The target is the chaperone-modulator protein CbpM from Legionella, and the chain used here may be a single domain of it.

Target sequence: MDKNVSFSYVEVCQKYNLSEELLTEMMEHGLFETRNLKKTQFDYFTLHKIQSAQRLQRDLGINMPGVVLVLELLEELERVRNELSILQRHVDEI

The starting binder is a 63-residue minibinder: MSELEELEPRLLRRVSRAVREAAKDSGFSEEQSARMEEFLEREVEELVEEEEERRRRRRRRRS

Co-folded model of the target and the binder:
């Protein structure tokens, strides 16, 4: 998937079975920002976050504030994983 | 290497603290908080296990 590709609102709703209500809720809780939802072009990173949020809500049965918290903590864990890789590299080089 | 052994309990405490604090602000039910904690705790355990396995594979390849 090319990170420079963007998707229109209509494409996102049709391809990923996302409703206007769900996207509006995600926007209201800060998953992404836009001035006009129906004219939004979604880049790769935003779409990935939306898909992750949809999956979490479905699989965990939690509300949108809970989804936002889980996503923030998952991002923190990824940052830690990256730091672990850097620390391991320093040990090996010394 | 003790860094990995110390990391897991620190991450687990951070997860529990973050979920507990968010529950006060957002009004999560105790059941929702438990589901979030369980999921995140599993993610932490998997992260640590994956790193341990990665280090084992590197040692095998070098020997």
């Amino acid at each position: 998937m090319d990170k420079n590709v963007s998707f229109s609102y209509v494409e996102v709703c049709q391809k990923y079975n996302l409703s206007e209500e769900l996207l509006t809720e995600m926007m209201e809780h800060g998953l992404f920002e836009t001035r006009n939802l129906k004219k939004t072009q979604f880049d790769y990173f935003t779409l990935h976050k939306i898909q992750s949020a949809q999956r979490l809500q479905r699989d965990l049965g939690i509300n949108m504030p809970g989804v936002v918290l889980v996503l923030e903590l998952l991002e923190e864990l990824e940052r830690v994983r990256n730091e672990l890789s850097i620390l391991q590299r320093h040990v090996d080089e010394i | 290497m003790s860094e990995l052994e110390e990391l897991e309990p620190r991450l687990l405490r951070r997860v529990s603290r973050a979920v507990r604090e968010a529950a006060k602000d957002s009004g999560f039910s105790e059941e929702q908080s438990a589901r979030m904690e369980e999921f995140l705790e599993r993610e932490v355990e998997e992260l640590v296990e994956e790193e341990e396995e990665r280090r084992r594979r590197r040692r095998r390849r070098r020997s």

The site runs along the target's helical C-terminal portion. It begins at L56 and L60, crosses a loop formed by G61, I62 and N63, and follows a helical stretch from P65 to D92, where leucines and valines alternate with polar residues such as E76, R81 and Q88.

Every structure described here, and every gain, loss or lack of change, is a computational estimate rather than a measurement. Each mutant carries one or more replacements in the binder and is compared with the running best, initially the starting design, for which no reliable binding pose is found.

## Mutant 1: L40F

L40F is predicted to impair binding. It puts an aromatic ring in place of a branched aliphatic side chain in the binder's second helix. Neither version docks convincingly, so there are no contacts to explain the difference. Leucine stays.

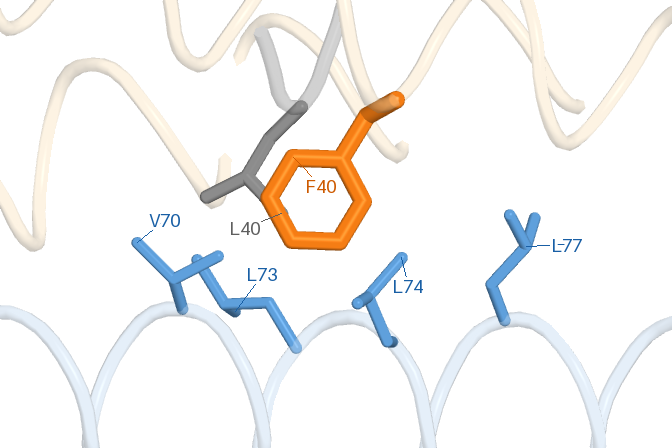
L40F near target V70, L73, L74 and L77, with the old side chain gray, the new one orange and target residues blue. Dashes in these pictures mark polar contacts in a single prediction; the text goes by what most predictions agree on, which may be fewer bonds.

## Mutant 2: R14H

With R14H, the modelled interface improves greatly. A well-defined pose appears, in which H14, in the binder's first helix, hydrogen-bonds to target E76. Arginine can also pair with a carboxylate, so the advantage may lie in histidine offering a polar group on a shorter, less flexible side chain. This mutant becomes the running best.

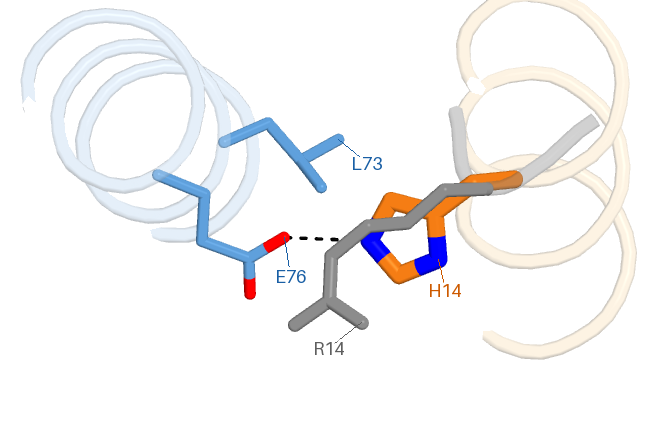
R14H beside target L73 and E76.

## Mutant 3: M1D

M1D leaves predicted binding essentially unchanged. Neither methionine nor aspartate at the binder's N-terminus makes lasting contact with the target. Elsewhere, binder R35 gains a hydrogen bond to the backbone of target G61, without evident benefit. The replacement is not kept.

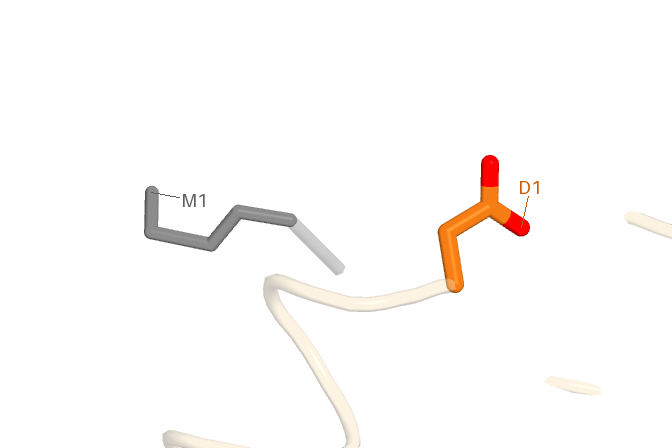
M1D, with the old binder laid onto the new pose and no target residue close enough to draw.

## Mutant 4: E31R

E31R is predicted to destabilize the complex. It reverses a charge near the start of the binder's second helix, but neither side chain engages the target steadily, so the contacts do not account for the loss. The running best keeps E31.

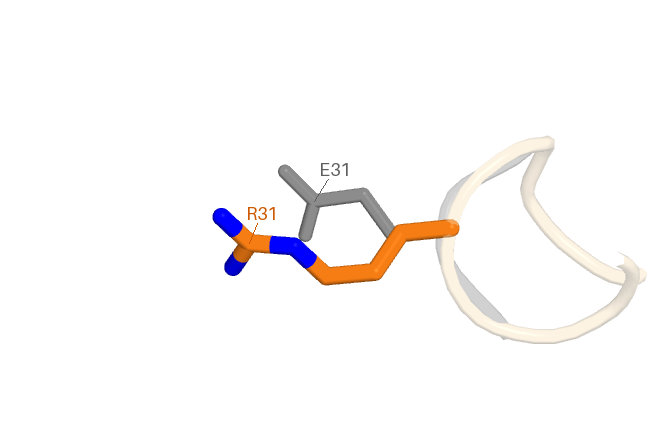
E31R, with no target residue close enough to draw.

## Mutant 5: H14M

Predicted binding is reduced by H14M. Methionine rests against target E76 but cannot donate the hydrogen bond that histidine makes. Binder L7 gains contact with target V80, while binder L47 and R58 lose theirs with target V80 and V91, respectively. Nonpolar packing seems a poor substitute for a polar partner to this carboxylate, and H14 stays.

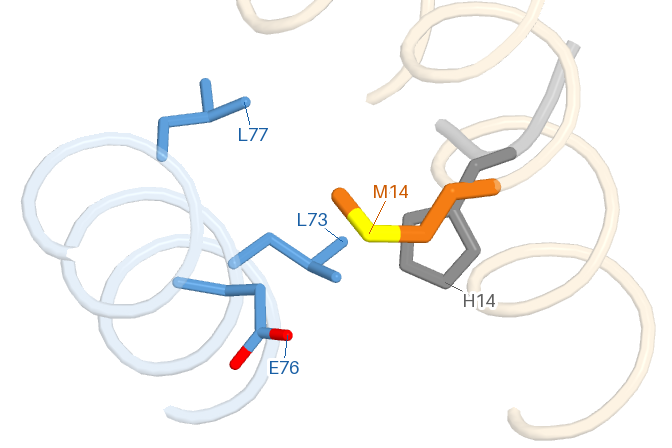
H14M beside target L73, E76 and L77.

## Mutant 6: F28L/L40A

With F28L/L40A, the modelled interface deteriorates sharply, and no reliable pose remains. In the running best, F28 in the binder's loop lies against target N63, P65 and G66, while binder L40 meets target V70, L73 and L74. Both replacements shrink a hydrophobic side chain and plausibly leave gaps, though their effects cannot be separated. Both are discarded.

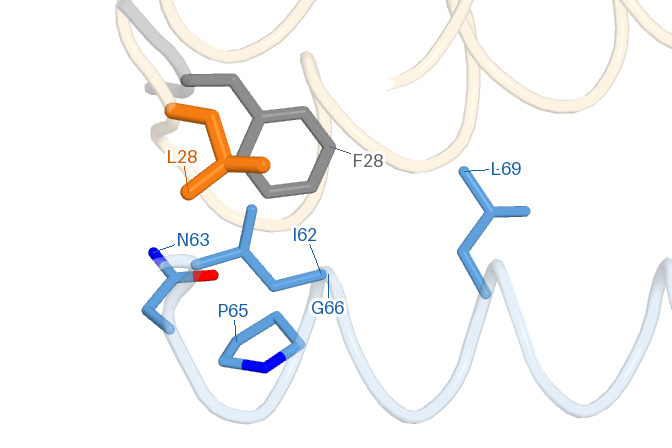
F28L near target I62, N63, P65, G66 and L69, with the mutant laid onto the earlier design's pose.

## Mutant 7: A23G/R58S

A23G/R58S is predicted to improve binding. Position 23, in the binder's first helix, has no stable target contact before or after. Late in the second helix, R58 lies against target Q88 and V91, whereas S58 hydrogen-bonds to target D92. Binder F28 also gains contact with target L69. A short hydroxyl side chain may suit the nearby carboxylate, but neither replacement is tested alone. Both enter the running best.

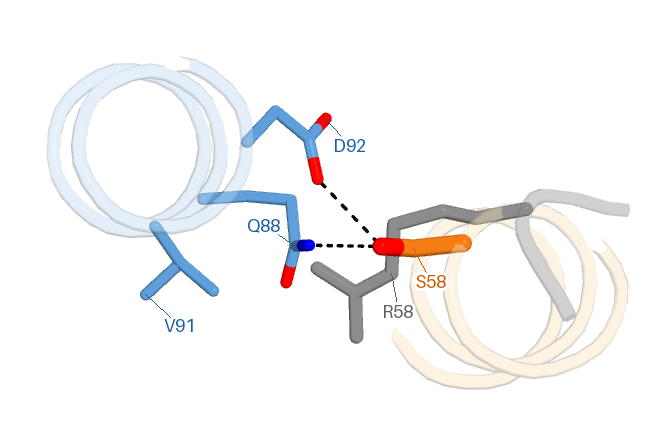
R58S beside target Q88, V91 and D92.

## Mutant 8: E31R

On the new running best, E31R leaves predicted binding about the same. Again, neither residue holds a contact with the target. The replacement that was unfavorable in mutant 4 is neutral here, so its effect appears to depend on the surrounding sequence. It is not adopted.

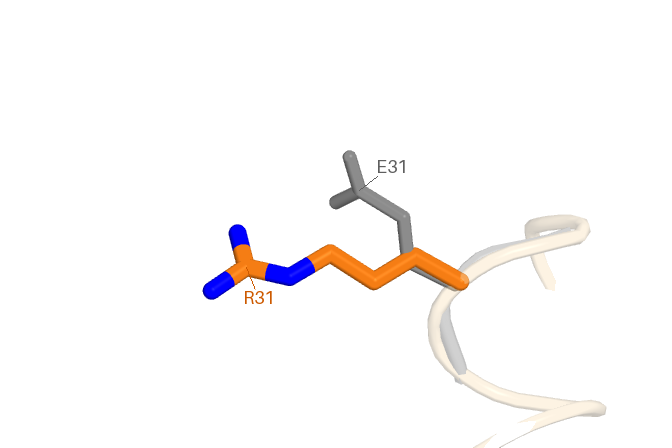
E31R, with no target residue near enough to be shown.

## Mutant 9: A18S/S26N/E31R/R35S

A18S/S26N/E31R/R35S is predicted to stabilize the complex. In the binder's first helix, S18 keeps alanine's contact with target L73. S26 only grazes target N63 and P65, whereas N26 packs against P65 and makes a backbone hydrogen bond with N63. Contact with target L69 is gained by binder V19 and lost by binder M36.

In the second helix, R35 packs against target L60 and hydrogen-bonds to its backbone, but S35 scarcely reaches it. R31 now hydrogen-bonds to the backbone of target L60 and G61. Shortening residue 35 may free these carbonyls for the new arginine, which would fit E31R's lack of benefit on its own. No single replacement can be credited, and all four are carried forward.

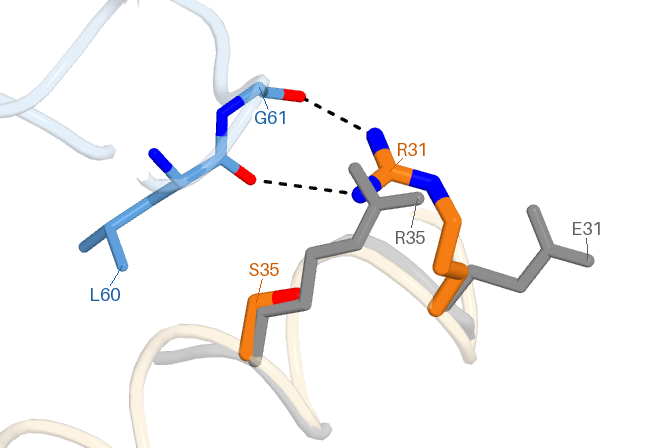
R35S and E31R beside target L60 and G61.

## Mutant 10: F28Y/F39I/L40F/L47Y

Predicted binding is greatly reduced by F28Y/F39I/L40F/L47Y, and the pose becomes uncertain. Besides changing F28 and L40, this alters binder F39, which packs against target L56, L60, V70 and L74, and binder L47, which meets target L77, V80 and R81. The new side chains are still largely hydrophobic, suggesting that shape matters as well as hydrophobicity. None is kept.

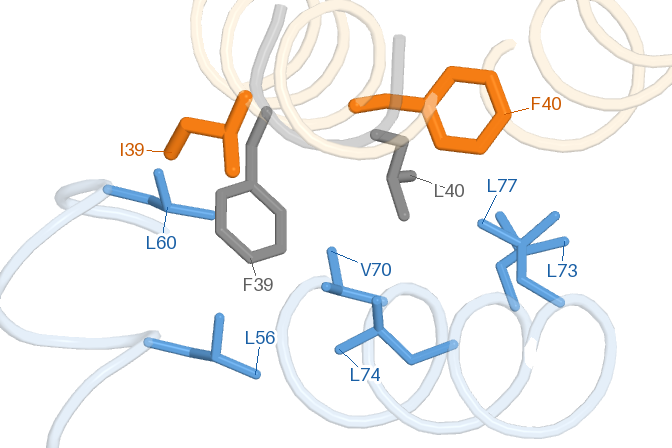
L40F and F39I near target L56, L60, V70, L73, L74 and L77, with the mutant laid onto the earlier design's pose.

## Mutant 11: Q32M

Q32M has no appreciable effect on predicted binding. Glutamine, early in the binder's second helix, packs against target I62 and hydrogen-bonds to the backbone of target G61. Methionine retains only the packing, so that bond appears dispensable when a side chain of similar length fills the space. The running best retains Q32.

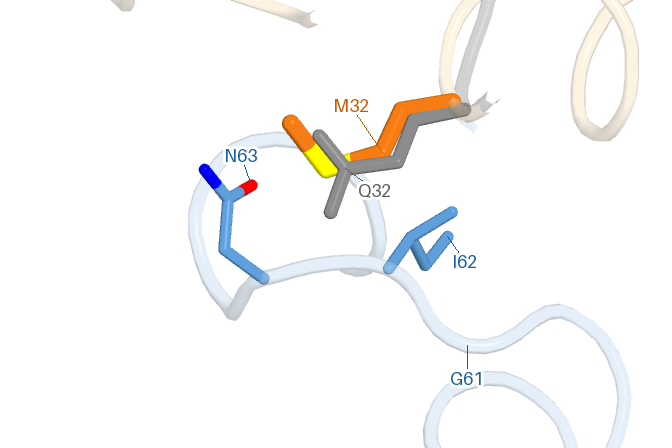
Q32M beside target G61, I62 and N63.

## Mutant 12: F28Y/Q32I/L40V/R55Y

F28Y/Q32I/L40V/R55Y is predicted to impair binding severely, leaving no dependable pose. Isoleucine and valine branch close to the backbone, favor helices less, and may not reach target I62 and the V70/L73/L74 patch as binder Q32 and L40 do. The tyrosines alter the binder's loop ring and remove the arginine that hydrogen-bonds to target Q88. Any of these could contribute, and all are dropped.

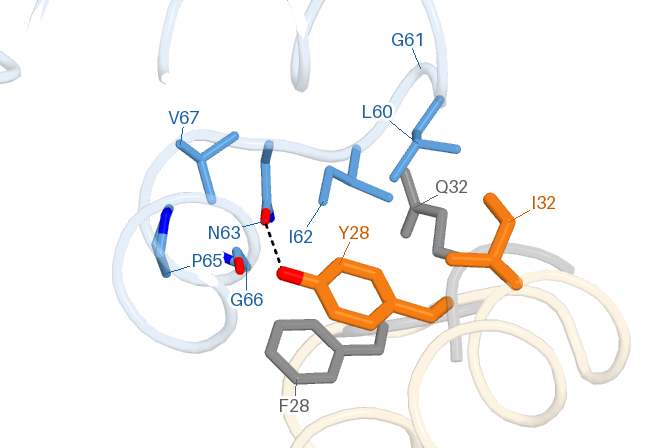
F28Y and Q32I near target L60, G61, I62, N63, P65, G66 and V67.

## Mutant 13: F28Y/R31H/F39Y/V44I

The modelled interface deteriorates markedly with F28Y/R31H/F39Y/V44I, although a pose persists. Binder Y28 adds hydrogen bonds to the backbone of target P65 and G66 but loses target L69. The shorter H31 loses arginine's bonds to target L60 and G61. Binder Y39 keeps phenylalanine's partners, possibly at the cost of burying a hydroxyl, and binder I44 still meets target L77. New hydrogen bonds do not guarantee a better predicted complex, and the set is rejected.

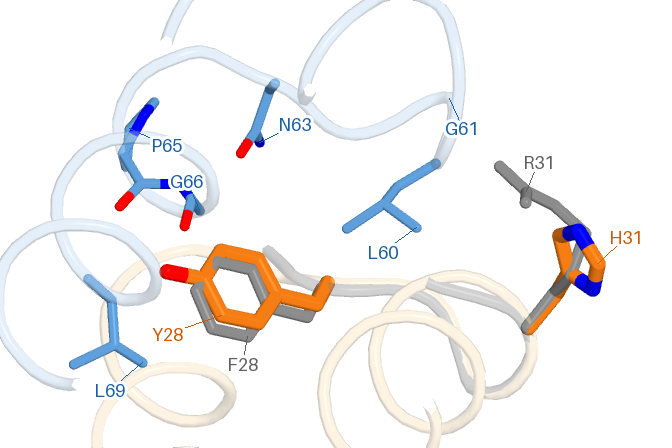
F28Y and R31H beside target L60, G61, N63, P65, G66 and L69.

## Mutant 14: M36Q/L40P

M36Q/L40P is predicted to destabilize the complex strongly, and no convincing pose is found. Binder M36 lies against target I62, G66 and V70, a nonpolar surface that probably suits an amide poorly. Proline at 40 removes leucine's packing side chain and, lacking a backbone NH, likely disrupts the binder's second helix. Neither replacement is retained.

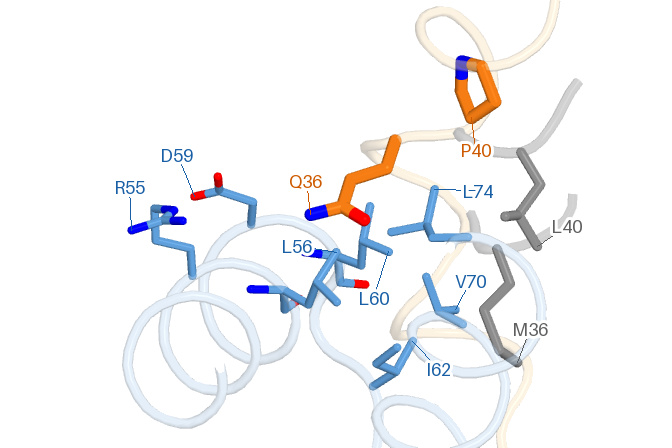
L40P and M36Q near target R55, L56, D59, L60, I62, V70 and L74, with the mutant laid onto the earlier design's pose.

## Mutant 15: Q32D/E50I/R54S/R55K

With Q32D/E50I/R54S/R55K, predicted binding is much reduced and the pose is no longer well defined. Aspartate at 32 brings a negative charge toward target G61 and I62, and isoleucine cannot make binder E50's salt bridge with target R81. Binder R54, which packs against target Q88, and binder R55, which hydrogen-bonds to it, both become shorter. The losses may add up, and the running best stands.

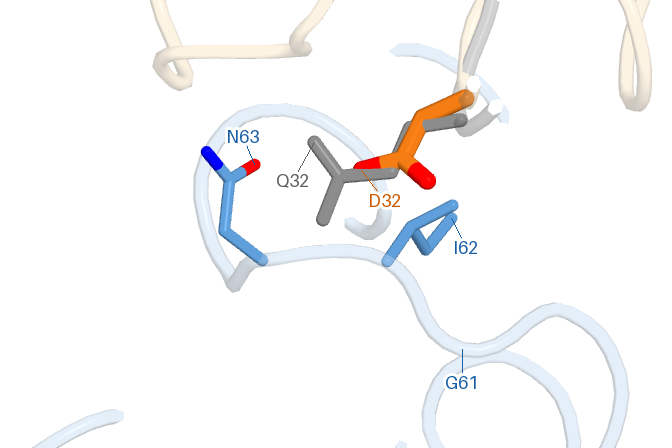
Q32D near target G61, I62 and N63, with the mutant laid onto the earlier design's pose.

## Mutant 16: E3D/V44Q/E50D/E51D

E3D/V44Q/E50D/E51D is predicted to impair binding heavily, with no reliable pose. Binder E3 only brushes target L87, but binder E50 pairs with target R81 and binder E51 rests on target L84. Aspartate preserves their charge while reaching less far and favoring helices less. V44Q also makes the contact with target L77 polar. The cause cannot be isolated, and none is kept.

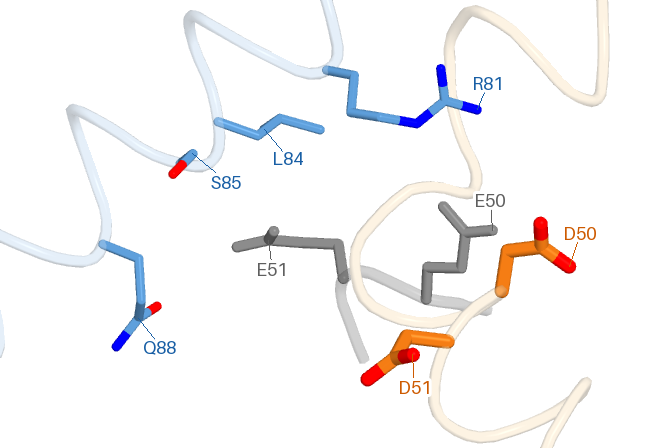
E51D and E50D near target R81, L84, S85 and Q88, with the mutant laid onto the earlier design's pose.

## Mutant 17: S33K

Predicted binding is effectively unchanged by S33K. Neither serine nor lysine at this point in the binder's second helix stays in touch with the target, which probably explains why the added length and charge are tolerated. Serine remains.

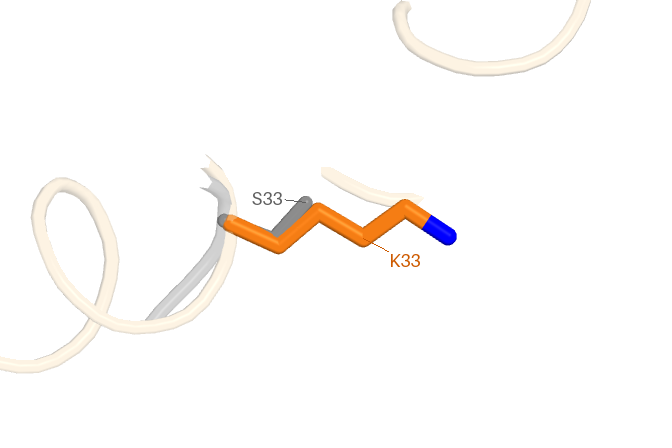
S33K, with no target residue close enough to draw.

## Mutant 18: F39W/L47I

With F39W/L47I, the modelled interface deteriorates substantially. Binder W39 keeps target L56 and L60 but loses V70 and L74, suggesting that the larger ring does not seat between them as phenylalanine does. Binder I47 keeps target L77 and R81 but loses V80. A new salt bridge from binder E43 to target R81 does not compensate, and both replacements are discarded.

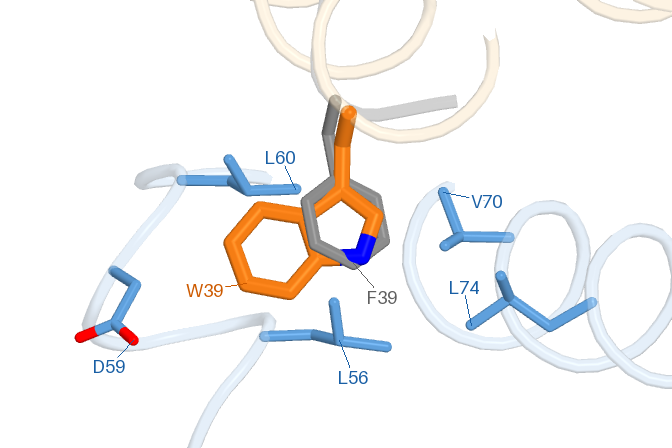
F39W beside target L56, D59, L60, V70 and L74.

## What the target favors

The best design overall is mutant 9, which carries R14H/A18S/A23G/S26N/E31R/R35S/R58S. It has a well-defined modelled interface and is predicted to bind far better than the starting design.

Final sequence: MSELEELEPRLLRHVSRSVREAGKDNGFSERQSASMEEFLEREVEELVEEEEERRRRSRRRRS

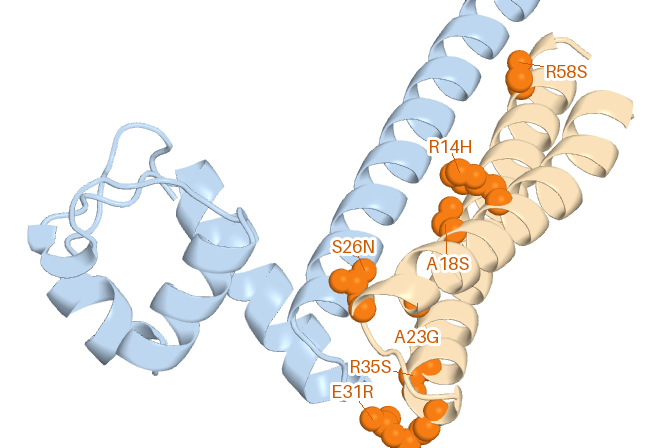
The whole final complex, with the target pale blue, the binder pale orange and side chains that differ from the start as orange spheres.

The predictions favor a closely fitted hydrophobic core. Binder F28 covers target N63, P65, G66 and L69, while binder M36, F39 and L40 fill the surface around target L56, L60, I62, V70, L73 and L74. Binder L7, L11, V44 and L47 extend the packing along target L77, V80 and L84. Phenylalanine at 28 and 39 and leucine at 40 and 47 are the best-supported choices, although the evidence comes mostly from combined replacements.

Around this core, the predictions favor polar side chains of suitable reach. The clearest case is binder H14 facing target E76, preferred to both arginine and methionine. At the target's loop, the favored combination is binder N26 and R31 with a small residue at 35, while either glutamine or methionine serves at 32. Farther along, binder E50 pairs with target R81, binder R54 and R55 meet target Q88, and binder S58 and R62 engage target D92. Binder positions 1 and 33 tolerate the charged replacements tried.

The predictions argue against resizing the core side chains, making them polar, placing proline in the second helix, or shortening the charged residues that face target R81, L84 and Q88. Extra hydrogen bonds or salt bridges are unlikely to pay off in the models when they come with lost hydrophobic contacts.